Engineer: One isoleucine on a helix sits ringed by nanobody side chains at this site. The target is a pyridoxamine 5'-phosphate oxidase-related FMN-binding protein from Glycomycetaceae.

Target sequence: MTFTPTPRTTSLRVPEKLRYDAEEAYAILDEAYICHIGYAADGVPRVLPTAYARIGDTLYFHGSTGSRAFLNGRDNGVDVCVTVTIHDGIIFSRSWFHHSANYRCVMAHGRAYLVTDEIEKWDALAAIVDHLAPGRSEQSRPPTQKELAQTGVLALRLNEVSVKTRSGGPGEDPDDIGLPYWGGEVPLRTVALEPIPDDDTTVPVPAHLTRE

Starting nanobody: QVQLVESGGGLVQAGGSLRLSCAVSGRTSSINLVGWFRQAPGKEREFVAGIFTRGDFTYVADSAKGRFTISRDNAKNSVYLQMDSLKPEDTALYYCAARRRLTSPSPTSADAFAYWGQGTQVTVSS

Analyst: Every structure and binding outcome here is a computed prediction, with no experiment behind it. Numbering runs sequentially along each chain, not by an antibody scheme. That isoleucine is target Ile119, with Trp122 and Asp123 on the same helix. Substitutions are always in the binder, and each mutant is compared with its parent, the best design so far.

Engineer: What do L33F, R100G and R101K do together?

Analyst: Leu33 in CDR1 grazes target Ile119. In CDR3, Arg100 has no stable partner and Arg101 forms a salt bridge with target Asp130. The mutant is predicted to bind better and becomes the parent. Phe33 rests against Ile119, while Gly100 and Lys101 make no lasting contact. The larger ring may cover the isoleucine better, though its contribution is not isolated.

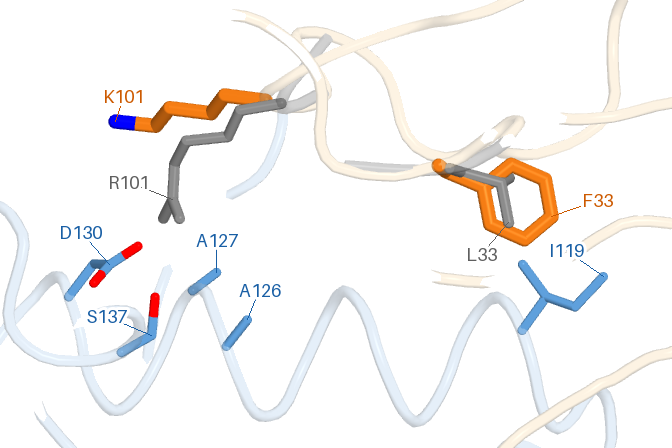
R101K and L33F near target Asp130 and Ile119, with old side chains gray, new ones orange and target residues blue. The close-ups each come from a single predicted structure, whose polar contacts are dashed; the description keeps to bonds found in a majority of the models.

Engineer: How about R54Y, D56Y and L102R?

Analyst: In CDR2, Arg54 hydrogen-bonds to the target backbone at Ser137 and Ser140, and Asp56 does so at Gln145. Leu102 in CDR3 lies against target Asp123. This mutant is predicted to bind worse. Tyr54 keeps the Ser140 bond but drops Ser137, Tyr56 adds a bond to target Pro143, and Arg102 bonds to target Tyr60. These gains may not repay the losses, which include binder Phe57 leaving target Gln145 and Leu148.

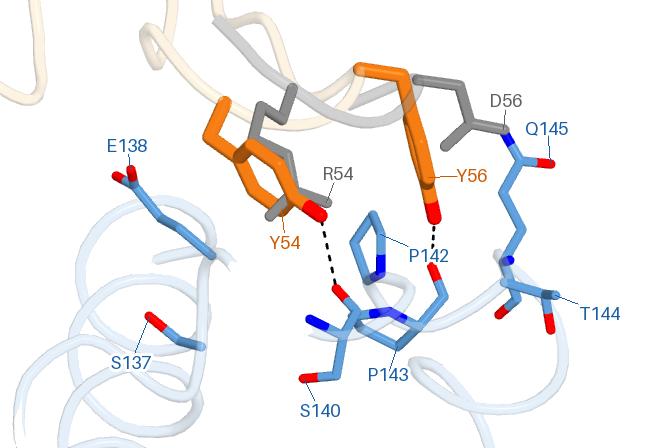
R54Y and D56Y beside target Ser137, Ser140, Pro143 and Gln145.

Engineer: And F52I, R54L and D56T?

Analyst: Phe52 in CDR2 sits against target Ile119, Trp122 and Asp123, while Arg54 and Asp56 hold the target backbone. Predicted binding is far weaker, and no reliable placement emerges. Leucine's side chain cannot hydrogen-bond and isoleucine offers less surface than a ring, so CDR2 plausibly loses both kinds of grip.

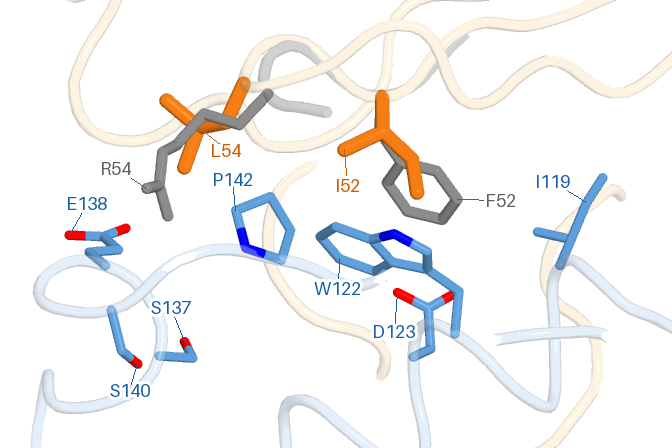
R54L and F52I, laid onto the parent's pose, near target Ile119, Trp122, Ser137 and Ser140.

Engineer: What about F52Y alone?

Analyst: It adds a hydroxyl to the ring facing target Ile119, Trp122 and Asp123, and is predicted to impair binding. Tyr52 hydrogen-bonds to Asp123 and the Ile119 backbone, but binder Asp56 loses its bond to target Gln145. Accommodating the hydroxyl may shift the loop.

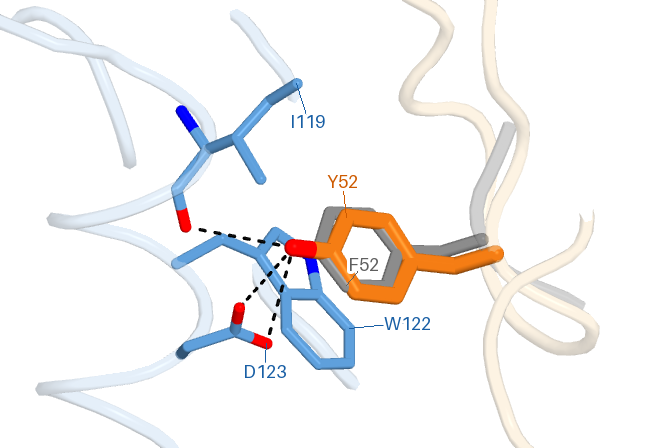
F52Y beside target Ile119, Trp122 and Asp123.

Engineer: Take D56E, T58N and P107V.

Analyst: Binder Asp56 contacts target Thr144 and Gln145, binder Thr58 brushes that glutamine, and Pro107 in CDR3 rests on target Ile119 and Glu120. The mutant is expected to be a much weaker binder, with an uncertain position. Losing proline's rigidity or lengthening the acid could be responsible.

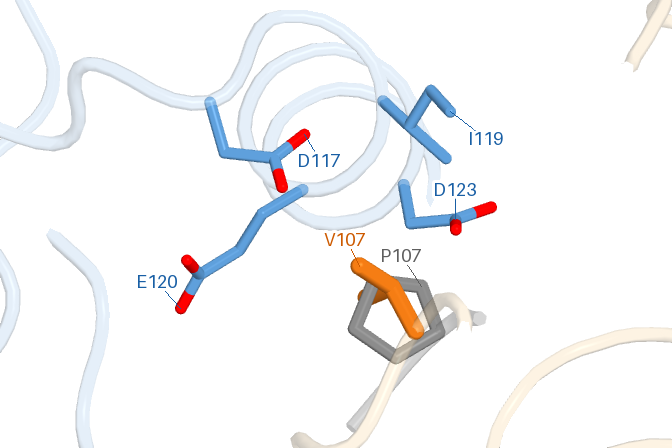
P107V near target Ile119 and Glu120.

Engineer: What does N32I do?

Analyst: Asn32 in CDR1 only skims target Trp122 and Asp123. The mutant is predicted to bind more tightly and is carried forward. Ile32 touches the same residues just as lightly, so the contacts do not explain the gain.

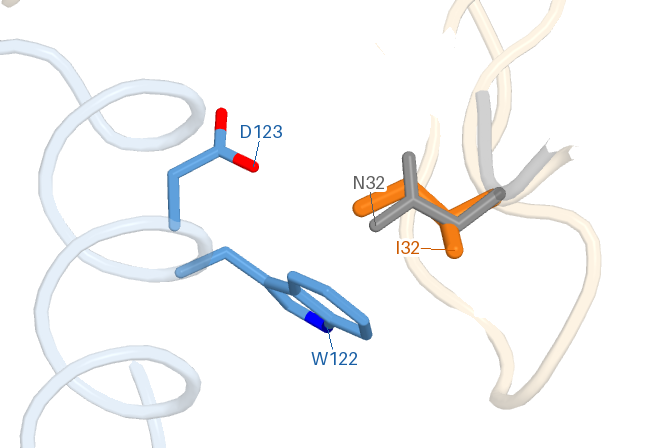
N32I near target Trp122 and Asp123.

Engineer: How do F33L, R54K and L102F fare?

Analyst: Phe33 covers target Ile119, Arg54 bonds to target Ser137 and Ser140, and Leu102 meets target Asp123. The combination is predicted to bind far worse and has no dependable pose. Lysine keeps the charge but lacks arginine's broad array of hydrogen-bond donors, which may matter alongside the lost ring at 33.

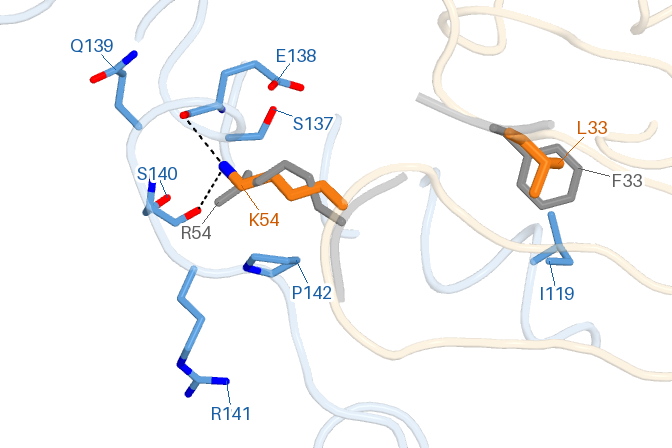
R54K and F33L near target Ser137, Ser140 and Ile119.

Engineer: And F52L, Y59F and S104N?

Analyst: Phe52 spans target Ile119, Trp122 and Asp123, Tyr59 in CDR2 also meets Ile119, and Ser104 in CDR3 grazes target Ile55 and Gly56. These substitutions are predicted to impair binding severely. Leu52 reaches only Trp122, and binder Phe57 loses target Glu118 and Ile119. Phe59 adds Glu118, and Asn104 stays marginal. Thinner packing on the helix is a likely cause.

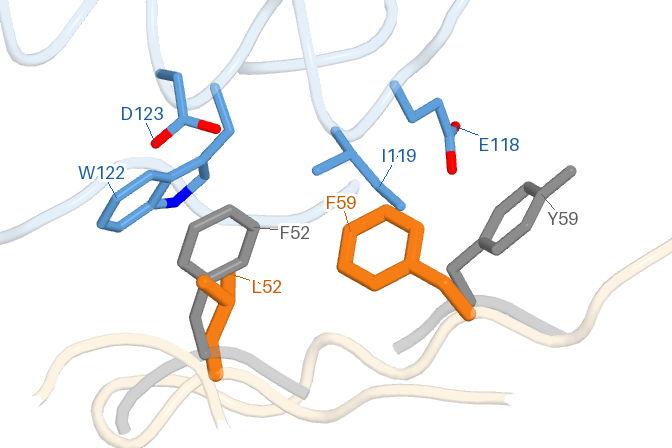
F52L and Y59F beside target Glu118, Ile119, Trp122 and Asp123.

Engineer: What happens with F52Y, R54V and F57Y?

Analyst: Phe52 lies on the helix and Arg54 holds the target backbone. Phe57 in CDR2 bridges target Glu118 and Ile119 to Gln145 and Leu148. A far weaker binder is expected, and its placement is unclear. Valine cannot replace arginine's hydrogen bonds, though the added hydroxyls could also contribute.

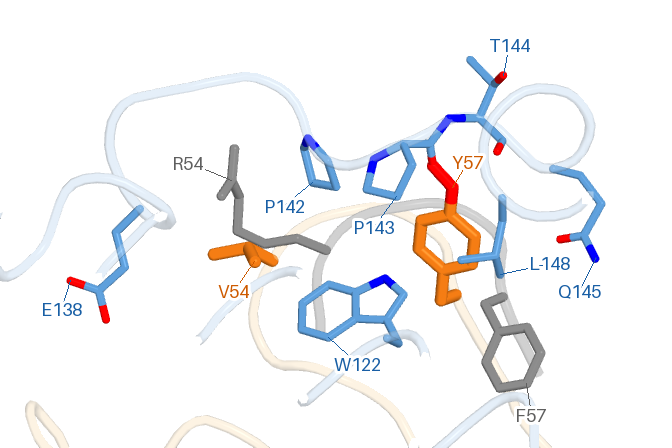
F57Y and R54V near target Trp122, Pro142, Gln145 and Leu148.

Engineer: Consider R54K, Y59W and R99L.

Analyst: Arg54 bonds to target Ser137 and Ser140, Tyr59 touches target Ile119, and Arg99 in CDR3 forms a salt bridge with target Asp123. The mutant is predicted to bind much more weakly, with no trustworthy contacts to read. Leucine cannot pair with that acid, which is one plausible cost among several.

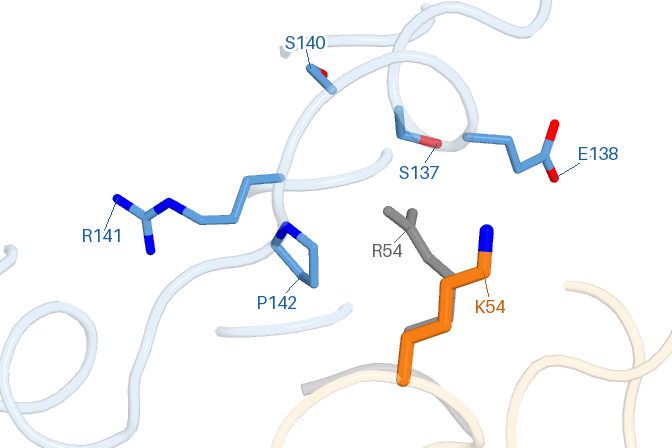
R54K, laid onto the parent's pose, near target Ser137, Ser140 and Pro142.

Engineer: What of F52V, G55R and F57V?

Analyst: Both phenylalanines press on target Ile119, and Gly55 brushes target Pro142. Predicted binding is far worse, and no convincing complex forms. Valines probably cannot fill the space the rings occupy, and arginine may strain the loop where glycine sits.

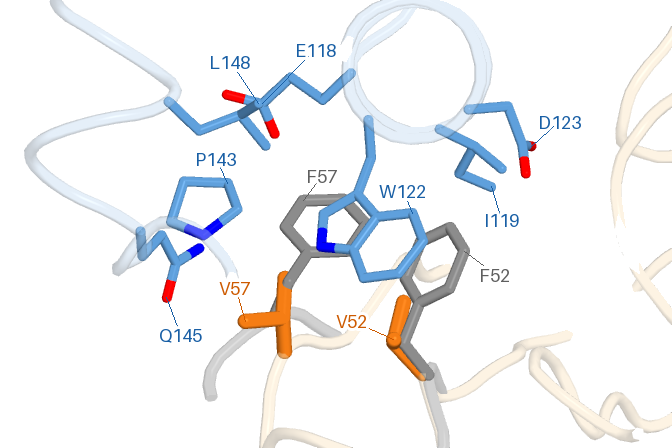
F57V and F52V, laid onto the parent's pose, near target Ile119, Trp122 and Leu148.

Engineer: And L102W by itself?

Analyst: Leu102 rests only on target Asp123. The mutant is predicted to bind far worse. Trp102 additionally reaches target Ile55, Ala126, Ala127 and Asp130, but binder Phe52 loses Asp123. The bulky ring may disturb neighbouring packing in this parent, so more contact need not mean a better fit.

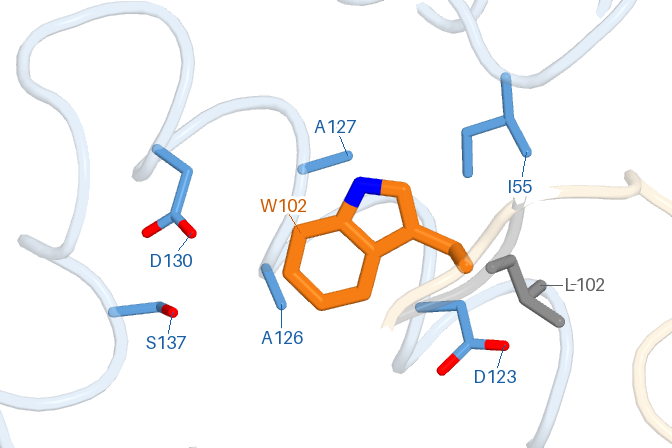
L102W among target Ile55, Asp123, Ala126, Ala127 and Asp130.

Engineer: What does F52Y do now that the parent has Ile32?

Analyst: Phe52 still meets target Ile119, Trp122 and Asp123, and the mutant is again predicted to bind more weakly. Tyr52 makes the same hydrogen bonds as before, with nothing lost elsewhere. The contacts leave this unexplained, although stripping water from a hydroxyl can cost more than its bonds return.

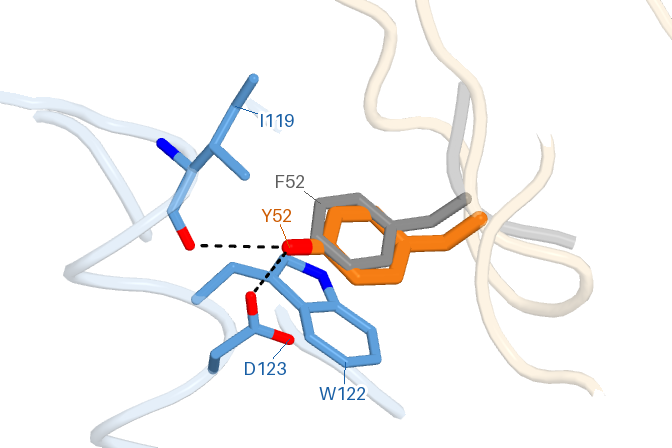
F52Y against target Ile119, Trp122 and Asp123.

Engineer: How about T103Y, S104W and P105R?

Analyst: In CDR3, Thr103 and Ser104 skim target Ile55 and Gly56, and Pro105 sits on target Thr58. This is expected to be a much weaker binder, without a settled pose. Three large side chains may crowd the target's strands, and removing proline may loosen the loop.

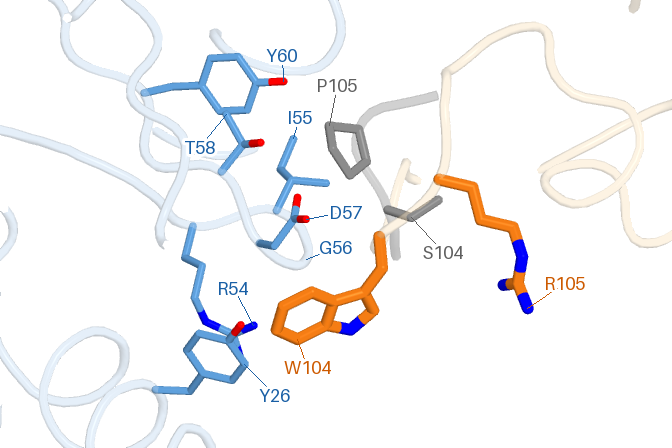
P105R and S104W, laid onto the parent's pose, near target Ile55, Gly56 and Thr58.

Engineer: And F52Y, L102W and S106Y?

Analyst: Phe52 contacts target Ile119, Trp122 and Asp123, Leu102 shares Asp123, and Ser106 in CDR3 has no stable partner. Together the substitutions are predicted to improve binding, and this mutant becomes the parent. Tyr52 bonds to Asp123 and the Ile119 backbone, Trp102 spreads from target Ile55 to Asp130, and Tyr106 just brushes target Arg157. Binder Phe57 gains target Trp122.

F52Y and L102W are each predicted to impair binding in the very same background, so the effects apparently do not add. The two rings may settle better together, or Tyr106 may reshape CDR3. No mutant separates these possibilities.

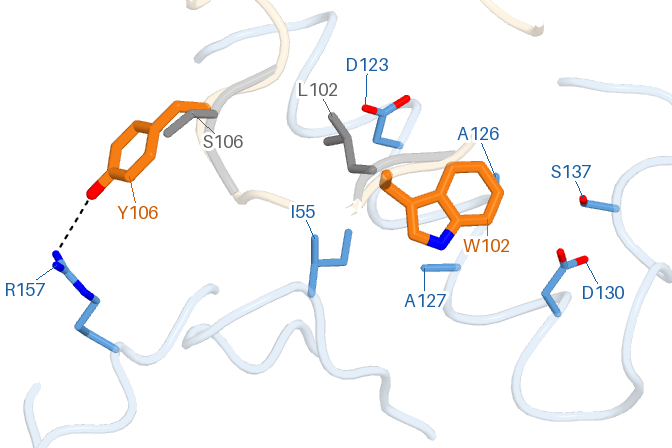
L102W and S106Y near target Ile55, Ala126, Ala127, Asp130 and Arg157.

Engineer: What follows from Y52L, K101F and P105F?

Analyst: Tyr52 hydrogen-bonds to the helix, Lys101 in this parent forms a salt bridge with target Asp130, and Pro105 meets target Thr58. The mutant is predicted to bind far more weakly and cannot be placed with confidence. Hydrophobic replacements cannot supply those polar interactions, which probably contributes.

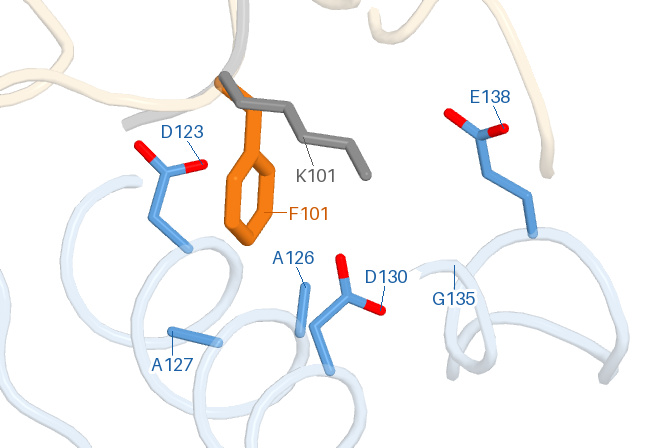
K101F, laid onto the parent's pose, near target Asp130, Gly135 and Glu138.

Engineer: What about F57W?

Analyst: Phe57 lies among target Glu118, Ile119, Trp122, Gln145 and Leu148. The mutant is predicted to bind worse. Trp57 keeps all but Ile119, and binder Asp56 loses target Thr144, although Lys101 gains target Glu138 and Pro105 gains target Ile55. The larger ring may nudge CDR2 out of position.

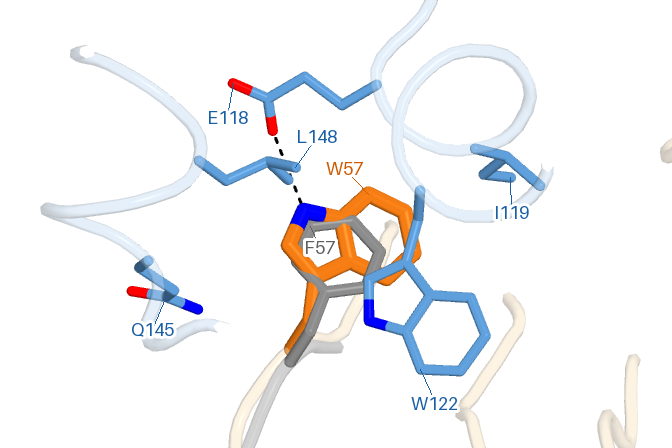
F57W among target Glu118, Ile119, Trp122, Gln145 and Leu148.

Engineer: Which design comes out best overall?

Analyst: The one carrying N32I, L33F, F52Y, R100G, R101K, L102W and S106Y. It is predicted to bind far better than the starting nanobody, with moderate confidence in the modelled interface.

Final sequence: QVQLVESGGGLVQAGGSLRLSCAVSGRTSSIIFVGWFRQAPGKEREFVAGIYTRGDFTYVADSAKGRFTISRDNAKNSVYLQMDSLKPEDTALYYCAARGKWTSPYPTSADAFAYWGQGTQVTVSS

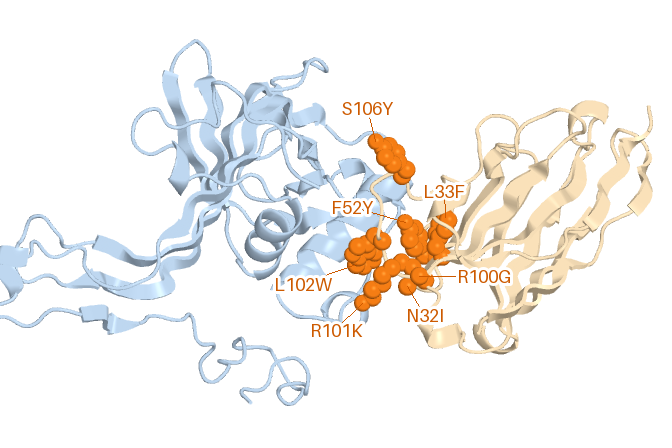
The whole final complex, with the target pale blue, the binder pale orange and side chains that differ from the start as orange spheres.

Engineer: So what does this target want from a binder?

Analyst: The predictions favor a largely aromatic collar around target Ile119, formed by binder Phe33, Phe47, Phe57 and Tyr59 with Pro107 and Thr108. They also favor a ring at binder position 52, against target Trp122, and isoleucine at 32 for reasons that remain unclear. Around that core, binder Arg99 and Lys101 pair with target Asp123 and Asp130, and Arg54 holds the target backbone at Ser137 and Ser140. Tyr52 and Trp102 are favored only in the combination that includes Tyr106.

The predictions disfavor tryptophan at binder position 57. They also count against aliphatic residues at 52, replacing Arg54, crowding positions 103 to 105 and removing the CDR3 prolines, although those warnings rest on mutants with several substitutions at once.